User: The surface this nanobody covers is a mostly helical patch, with a neighbouring loop, on a bacterial acyl carrier protein.

Target: MTTKEEIFDLIKNKIVEVLPFLNSTLISPESSLRDFGANSIDRMEILLETMEALNAKVPMTEFGKITNIQGIVDLLYQKLHAG

Starting nanobody: QVQLVESGGGLVQAGGSLRLSCAVSGRTDSIKATGWFRQAPGKEREFVAGIISFDGYTYVADSAKGRFTISRDNAKNSVYLQMDSLKPEDTALYYCAARESFSRHRIVSPDAYDYWGQGTQVTVSS

Predicted complex (target, then binder):
């Protein structure tokens, strides 16, 4: 069963892959992708790569109201465990 | 085993419109995203627009934002690029491309795409 900690670590890895000059120690659950300079395509790439690794299918529009990484983790966790 | 065939290119006056079509055949169930790239003489291929297979979500390069719209018709296995307010700078060979995975490859990189069409020429005169 995938934990929120595992989802966060996965997202963090994908952020570093898409934004390779980012200092990964600055990535926390409270962080916003916009704060790291991610444009809309970067954000989409991070989410798509994360969902592929989790074998999750969540419509991109469901992420539209989410402001930080913890919100992304929570949504993915909910979708993975909702059955 | 995916084939892509573009059509709809041509000569058009600045300010005009064109609609490009990409017919997708073969093992289309393996495709996770389809996109349009373009290549002007002496330049590298650049991303124009793409569409995600799962949910139909679209994404457009800044240079085309507000002018170009990507869409699809799943019944016809086709993807379209509606190009409005065309400029001479849009003159290029336009390619349809498809990808089977979102792993490590950037979505705007040609290297991320597994299948390519032959291209259709768009020429915008002033």
């Amino acid at each position: 069963m995938t934990t929120k900690e595992e989802i966060f670590d996965l997202i963090k890895n994908k952020i570093v892959e898409v934004l390779p000059f980012l200092n990964s120690t600055l990535i926390s659950p409270e962080s916003s992708l916009r704060d790291f300079g991610a444009n809309s395509i970067d954000r989409m790439e991070i989410l798509l790569e994360t969902m592929e690794a989790l074998n999750a299918k969540v419509p991109m529009t469901e992420f539209g109201k989410i402001t930080n990484i913890q919100g992304i983790v929570d949504l993915l966790y909910q979708k993975l465990h909702a059955g | 085993q995916v084939q892509l065939v573009e059509s709809g290119g041509g000569l058009v006056q600045a300010g005009g419109s064109l609609r490009l079509s990409c017919a997708v055949s073969g093992r289309t169930d393996s495709i996770k995203a389809t996109g349009w790239f373009r290549q002007a003489p002496g330049k590298e291929r650049e991303f124009v627009a793409g569409i995600i297979s799962f949910d139909g979500y679209t994404y457009v390069a800044d240079s085309a934002k507000g002018r170009f719209t990507i869409s699809r018709d799943n019944a016809k296995n086709s993807v379209y690029l509606q190009m409005d307010s065309l400029k001479p700078e849009d003159t290029a060979l336009y390619y349809c491309a498809a990808r089977e995975s979102f792993s490590r490859h950037r979505i705007v990189s040609p290297d991320a795409y597994d299948y390519w069409g032959q291209g259709t020429q768009v020429t915008v005169s002033s």

What lies in that patch?

Model: The target's helical face mixes hydrophobic Ile41, Met44 and Leu48 with acidic Asp42, Glu45, Glu49 and Glu52, beside a stretch from Lys57 to Met60. Numbering is sequential along each chain, with no antibody scheme. All structures and binding outcomes here are computed predictions rather than measurements.

User: The binder's Ile107, in CDR3, rests on target Met44 and Glu45, and its backbone hydrogen-bonds to Glu45. How does I107V rank against the starting design?

Model: They look equivalent in predicted binding. Valine keeps the same contacts, so isoleucine's extra carbon seems dispensable. The starting design remains the current lead.

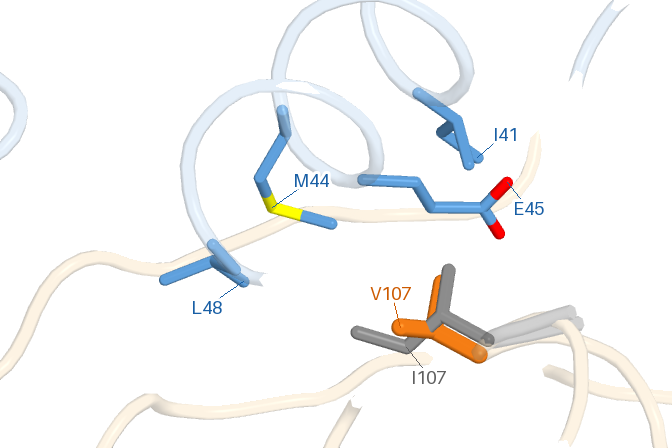
I107V near target Ile41, Met44, Glu45 and Leu48, with the old side chain gray, the new one orange and target residues blue. Each close-up shows one of several predicted models, with close polar atoms joined by dashes; the description keeps to bonds found in a majority of the models.

User: In CDR1, binder Lys32 forms a salt bridge with target Glu52. Is K32N an improvement?

Model: No, it is predicted to be a large step backward. The candidate has no reliable docking position. Asparagine is shorter and neutral, so it probably cannot replace the charge pairing.

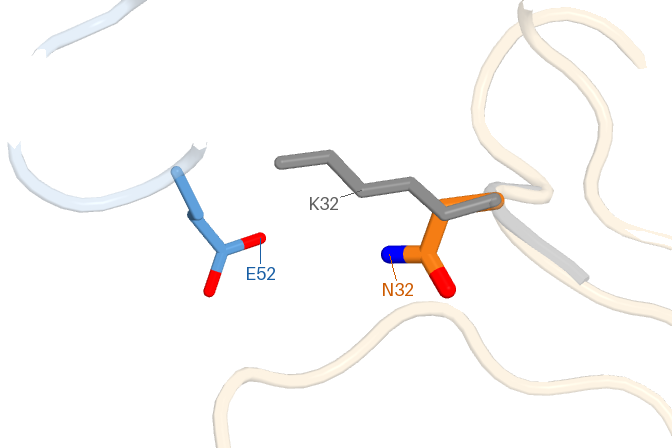
K32N laid onto the earlier pose, beside target Glu52.

User: Binder Asp55, in CDR2, lies against target Pro59 and hydrogen-bonds to the backbone of Met60. Does D55M bind less well?

Model: Yes, far less well in the model. Methionine touches target Lys57 instead, and the pose shifts. Binder Phe54 trades target Val58 for Met51 and Glu52, binder Tyr57 trades Met44 for Leu48, and binder Ser101 loses its bond to Glu52. The aspartate's hydrogen bond may hold the loop in register.

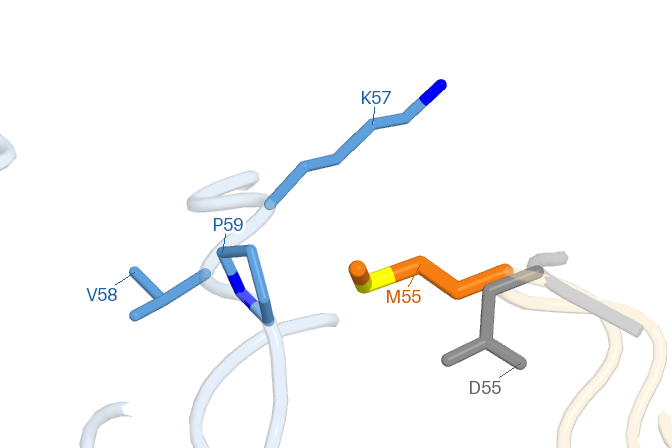
D55M with the old binder laid onto the new pose, near target Lys57, Val58 and Pro59.

User: How does the smaller D55A compare with the current lead?

Model: The lead is expected to bind far more strongly. No convincing pose emerges with alanine, which suggests that methionine's bulk is not the whole problem.

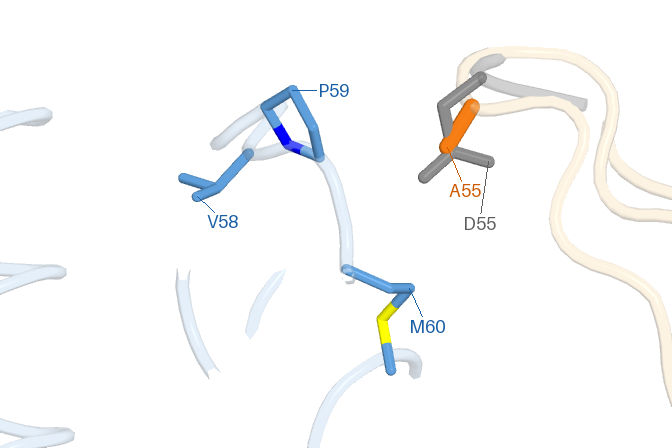
D55A near target Val58, Pro59 and Met60.

User: Does removing that side chain altogether, with D55G, improve matters?

Model: No, predicted binding falls sharply, again without a dependable pose. Glycine offers flexibility, but no side chain to bond with the target's backbone.

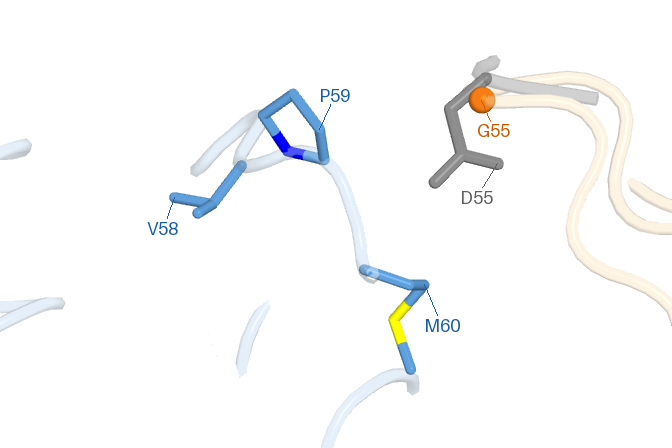
D55G near target Val58, Pro59 and Met60.

User: The binder's Tyr57, also in CDR2, contacts target Met44, Met60 and Thr61. Is Y57D weaker?

Model: Yes, much weaker by prediction, and its placement is uncertain. A short, charged side chain probably makes a poor partner for the greasy methionines.

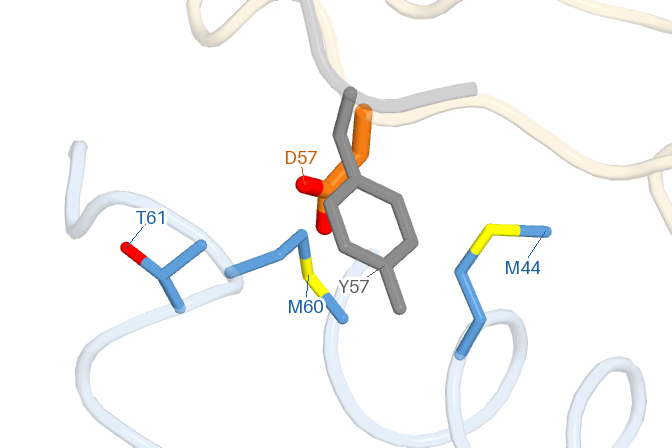
Y57D laid onto the earlier pose, near target Met44, Met60 and Thr61.

User: Back at binder Asp55, which bonds to the target's backbone, which ranks higher, D55S or the lead?

Model: The lead, by a wide computed margin. The candidate finds no settled pose. Serine can form hydrogen bonds, but apparently lacks the reach or charge that aspartate supplies.

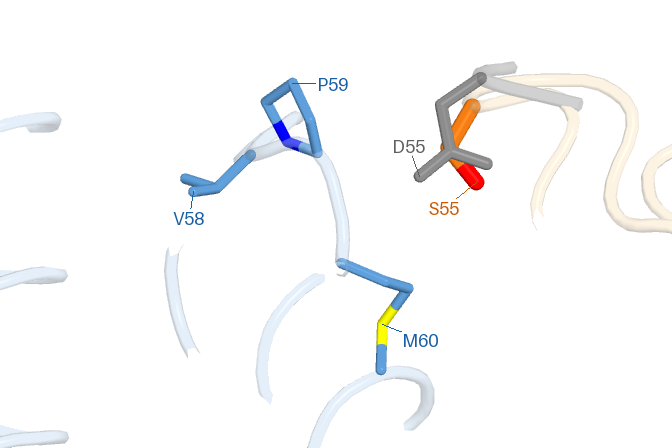
D55S laid onto the earlier pose, near target Val58, Pro59 and Met60.

User: Is Y57M an improvement on the tyrosine that covers target Met44, Met60 and Thr61?

Model: No, it is a predicted step backward. Methionine keeps only the Met60 contact, and binder Ser103 loses its backbone bond to target Glu52. A flexible hydrophobic chain seems to cover this patch less effectively than a ring.

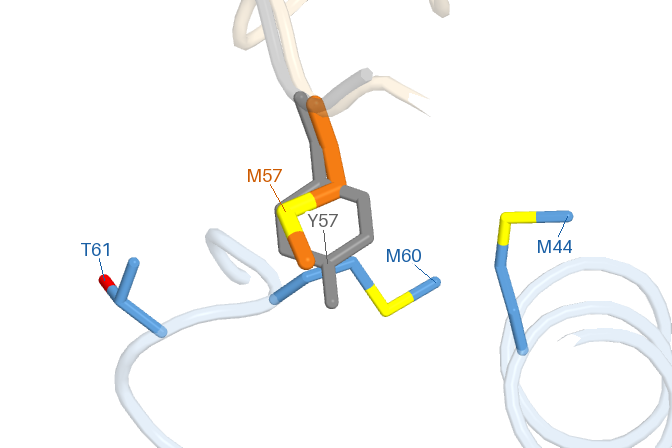
Y57M near target Met44, Met60 and Thr61.

User: Binder Phe54, in CDR2, sits against target Lys57, Val58 and Pro59. Does F54K bind less well?

Model: Yes, the model has it weaker. Lysine only grazes target Lys57 and Val58, and the backbone bond from binder Ser103 to Glu52 disappears. Losing the ring's packing is a likely cause, perhaps compounded by a positive charge near the target's lysine.

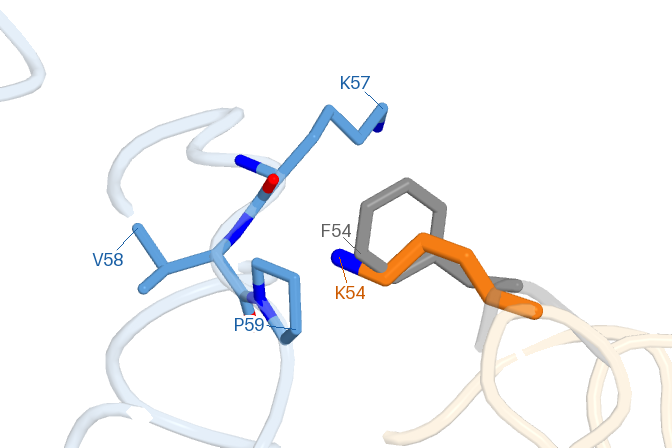
F54K near target Lys57, Val58 and Pro59.

User: In CDR3, binder Phe102 leans on target Leu48 and Glu49, with a backbone hydrogen bond to Glu52. Where does F102L rank?

Model: Below the lead in predicted strength. Leucine retains only the Leu48 contact, although binder Ser103 gains a hydrogen bond to Glu52. The broader ring probably spans the helix better and helps position its own backbone.

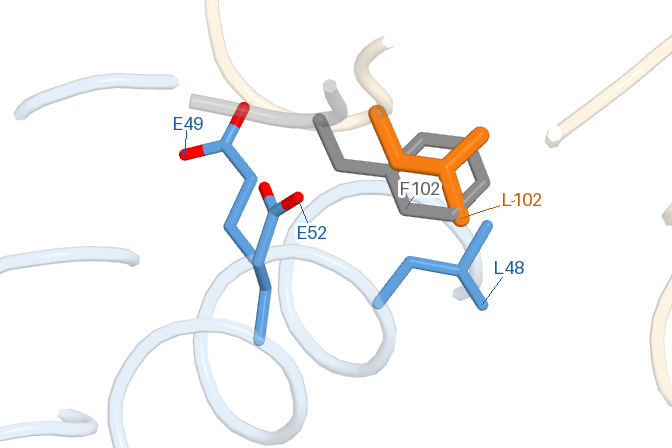
F102L near target Leu48, Glu49 and Glu52.

User: Binder Arg99, in CDR3, has no consistent contact with the target. Is R99K an improvement?

Model: Yes, it is predicted to bind better, and it becomes the current lead. Lysine makes no lasting contact either, but binder Ile52 now reaches target Met44, and binder Phe102 settles against Glu52. The effect looks indirect, possibly a small adjustment in how the loops sit.

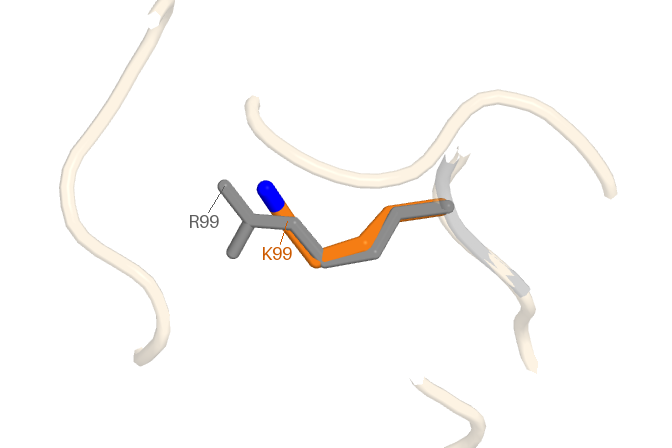
R99K, with no target residue close enough to draw.

User: In this lead, binder Asp55 still touches target Pro59 and bonds to the Met60 backbone. Does D55G weaken binding here?

Model: Yes, severely, according to the prediction. Glycine has no stable contact with the target, so R99K does not appear to relieve the need for aspartate.

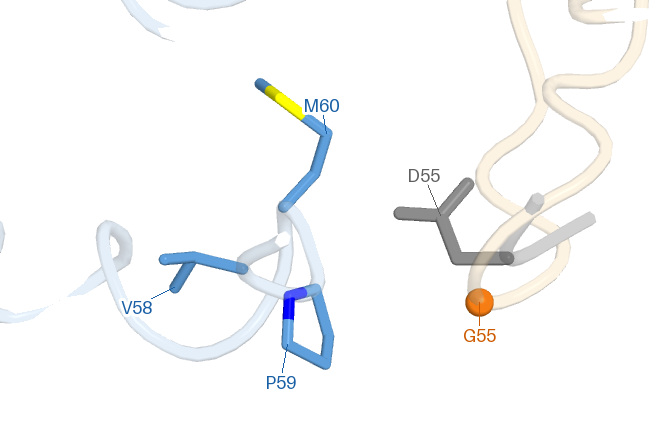
D55G near target Val58, Pro59 and Met60.

User: Binder Glu100, in CDR3, makes no regular target contact. Which binds more strongly, E100M or the lead?

Model: Neither, as modelled, so the lead stays. Methionine does not engage the target either, which may explain why removing the charge matters so little.

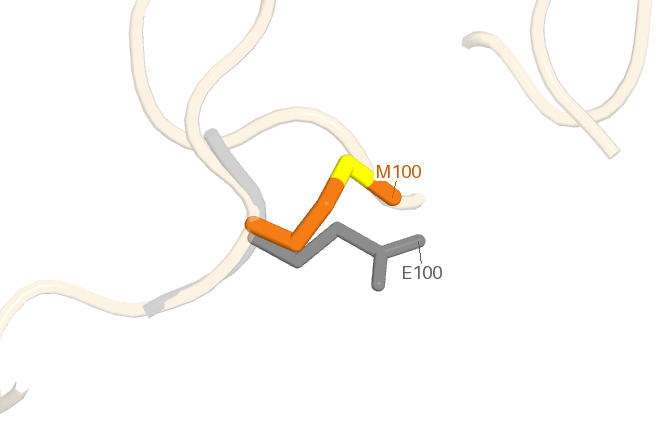
E100M, with no target residue close enough to draw.

User: Binder Ala112, later in CDR3, also lacks a steady target contact. Does A112G improve on the lead?

Model: Yes, computed binding improves, and the current lead now carries both R99K and A112G. Glycine stays clear of the target, so contacts do not explain the gain. Extra backbone freedom might help CDR3 adopt its bound shape.

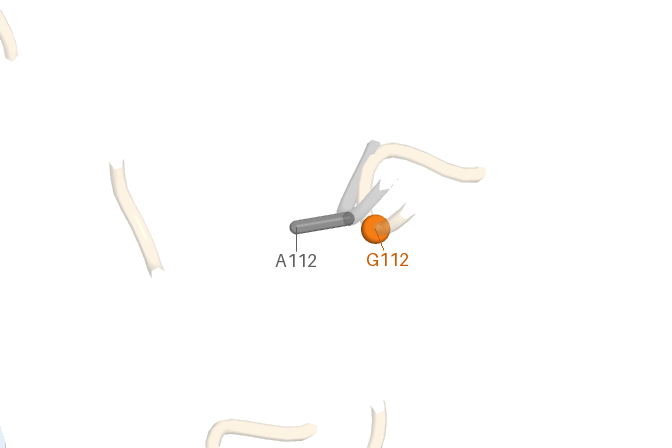
A112G, with no target residue close enough to draw.

User: Binder Tyr59, in CDR2, rests on target Met44. Does Y59D bind less well?

Model: Yes, far less well in the prediction, despite new contacts. Aspartate hydrogen-bonds to target Ser40 and the Ile41 backbone, and touches Ile41 and Met44. Binder Phe47 also meets Ile41, and the backbone of binder Val108 bonds to Glu45. These gains may not repay losing the ring and burying a charge beside hydrophobic residues.

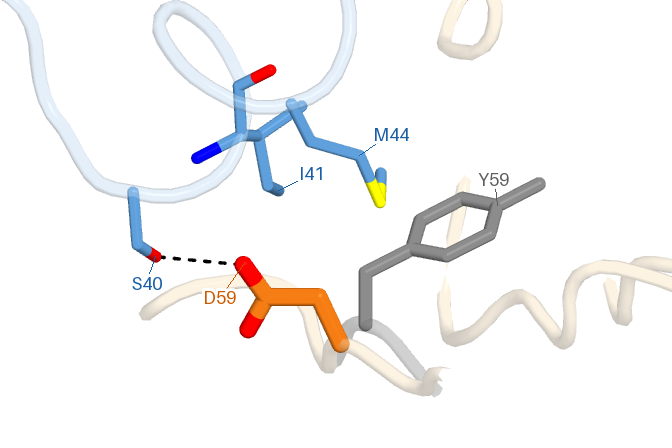
Y59D near target Ser40, Ile41 and Met44.

User: How does the opposite charge at that position, Y59R, rank against the lead?

Model: The lead is predicted to be much stronger. Arginine yields no trustworthy pose. Since both charges fare badly, target Met44 seems to prefer an uncharged, perhaps aromatic, neighbour.

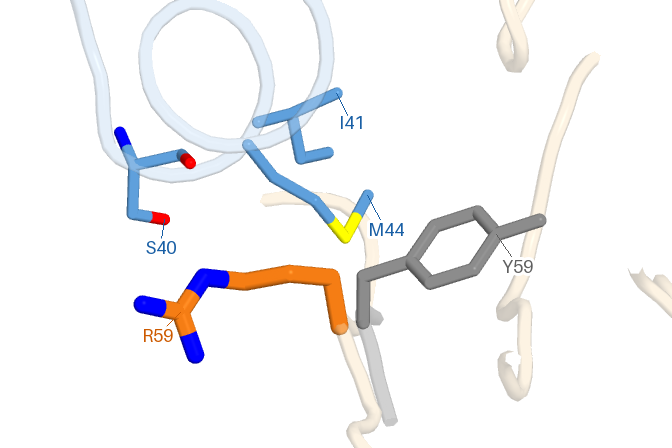
Y59R near target Ser40, Ile41 and Met44.

User: Binder Ser103, in CDR3, hydrogen-bonds to target Glu52 through both backbone and side chain. Is S103N an improvement?

Model: No, the two are roughly equal in the model, and the lead is unchanged. Asparagine preserves that bonding, adds a hydrogen bond to target Lys14 and touches Glu49. Exposed polar contacts compete with water, which may be why the additions bring no clear gain.

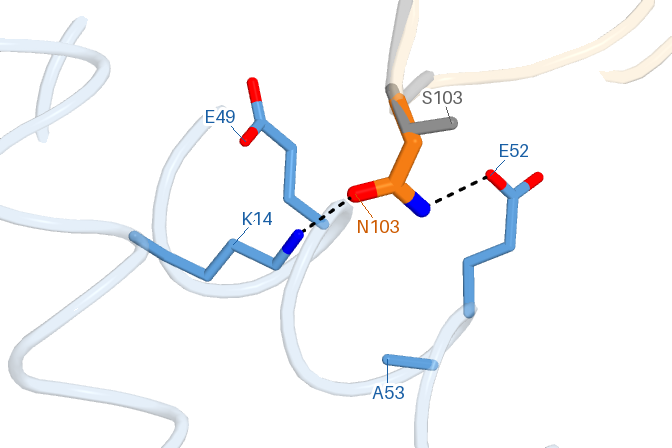
S103N near target Lys14, Glu49, Glu52 and Ala53.

User: In the lead, binder Tyr57 lies across target Met44 and Met60. Is Y57L weaker?

Model: Yes, it is expected to bind less well. Leucine reaches both methionines, but binder Ile52 loses contact with Met44. Touching the same residues is apparently not enough without the ring's broad face.

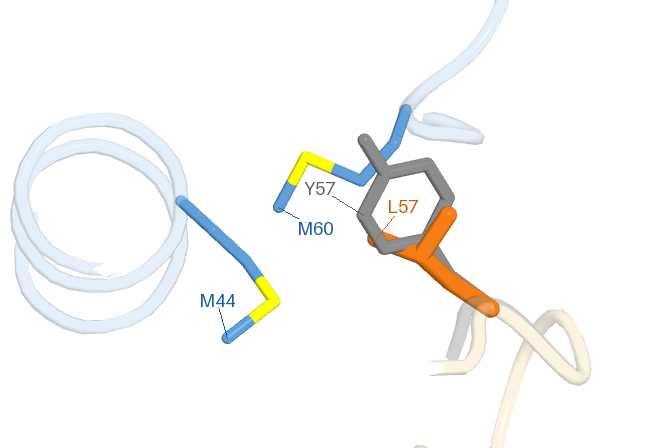
Y57L near target Met44 and Met60.

User: And how does Y57W, over the same methionines, rank against the lead?

Model: They look equivalent in predicted strength, so tyrosine stays. Tryptophan covers both methionines and also touches target Thr61. Together with the aspartate, methionine and leucine results, this suggests that the position favors an aromatic ring.

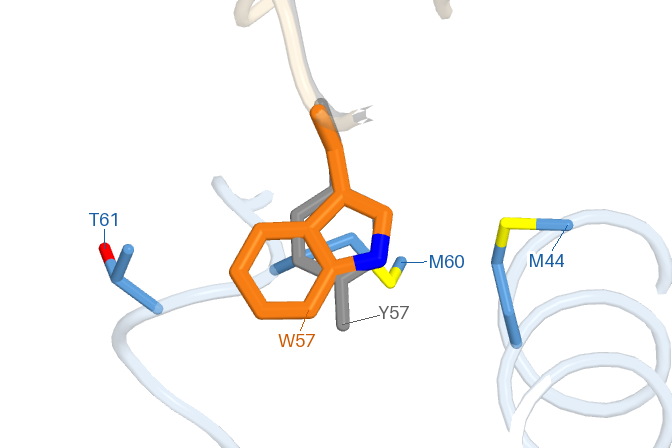
Y57W near target Met44, Met60 and Thr61.

User: Which design comes out best overall?

Model: The one carrying R99K and A112G. Its modelled interface is confident and its predicted binding is far better than the start's, although neither substitution makes steady contact with the target.

Final nanobody: QVQLVESGGGLVQAGGSLRLSCAVSGRTDSIKATGWFRQAPGKEREFVAGIISFDGYTYVADSAKGRFTISRDNAKNSVYLQMDSLKPEDTALYYCAAKESFSRHRIVSPDGYDYWGQGTQVTVSS

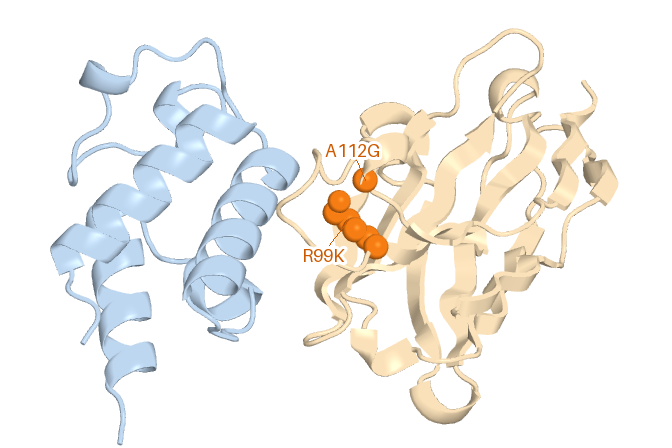
The final complex, with the target pale blue, the binder pale orange and the side chains that differ from the start as orange spheres.

User: What does this target want from a binder?

Model: The predictions favor aromatic side chains over its hydrophobic surface: binder Phe54 against target Leu48, Lys57 and Val58, tyrosine or tryptophan at binder position 57 over Met44 and Met60, binder Tyr59 on Met44, and binder Phe102 across Leu48, Glu49 and Glu52.

They also favor well-placed polar anchors. Binder Asp55 bonds to the target's Met60 backbone, and no tested replacement matches it. Target Glu52 pairs with binder Lys32 and receives hydrogen bonds from binder residues 101 to 103. Binder Arg106 forms salt bridges with target Asp42 and Glu45, though no candidate tests its importance.

There is latitude for isoleucine or valine at binder position 107 and serine or asparagine at 103, while the modelled gains come from lysine at 99 and glycine at 112. The predictions argue against replacing the rings with charged or aliphatic side chains, giving up Lys32 or Asp55, and assuming that more contacts mean tighter binding.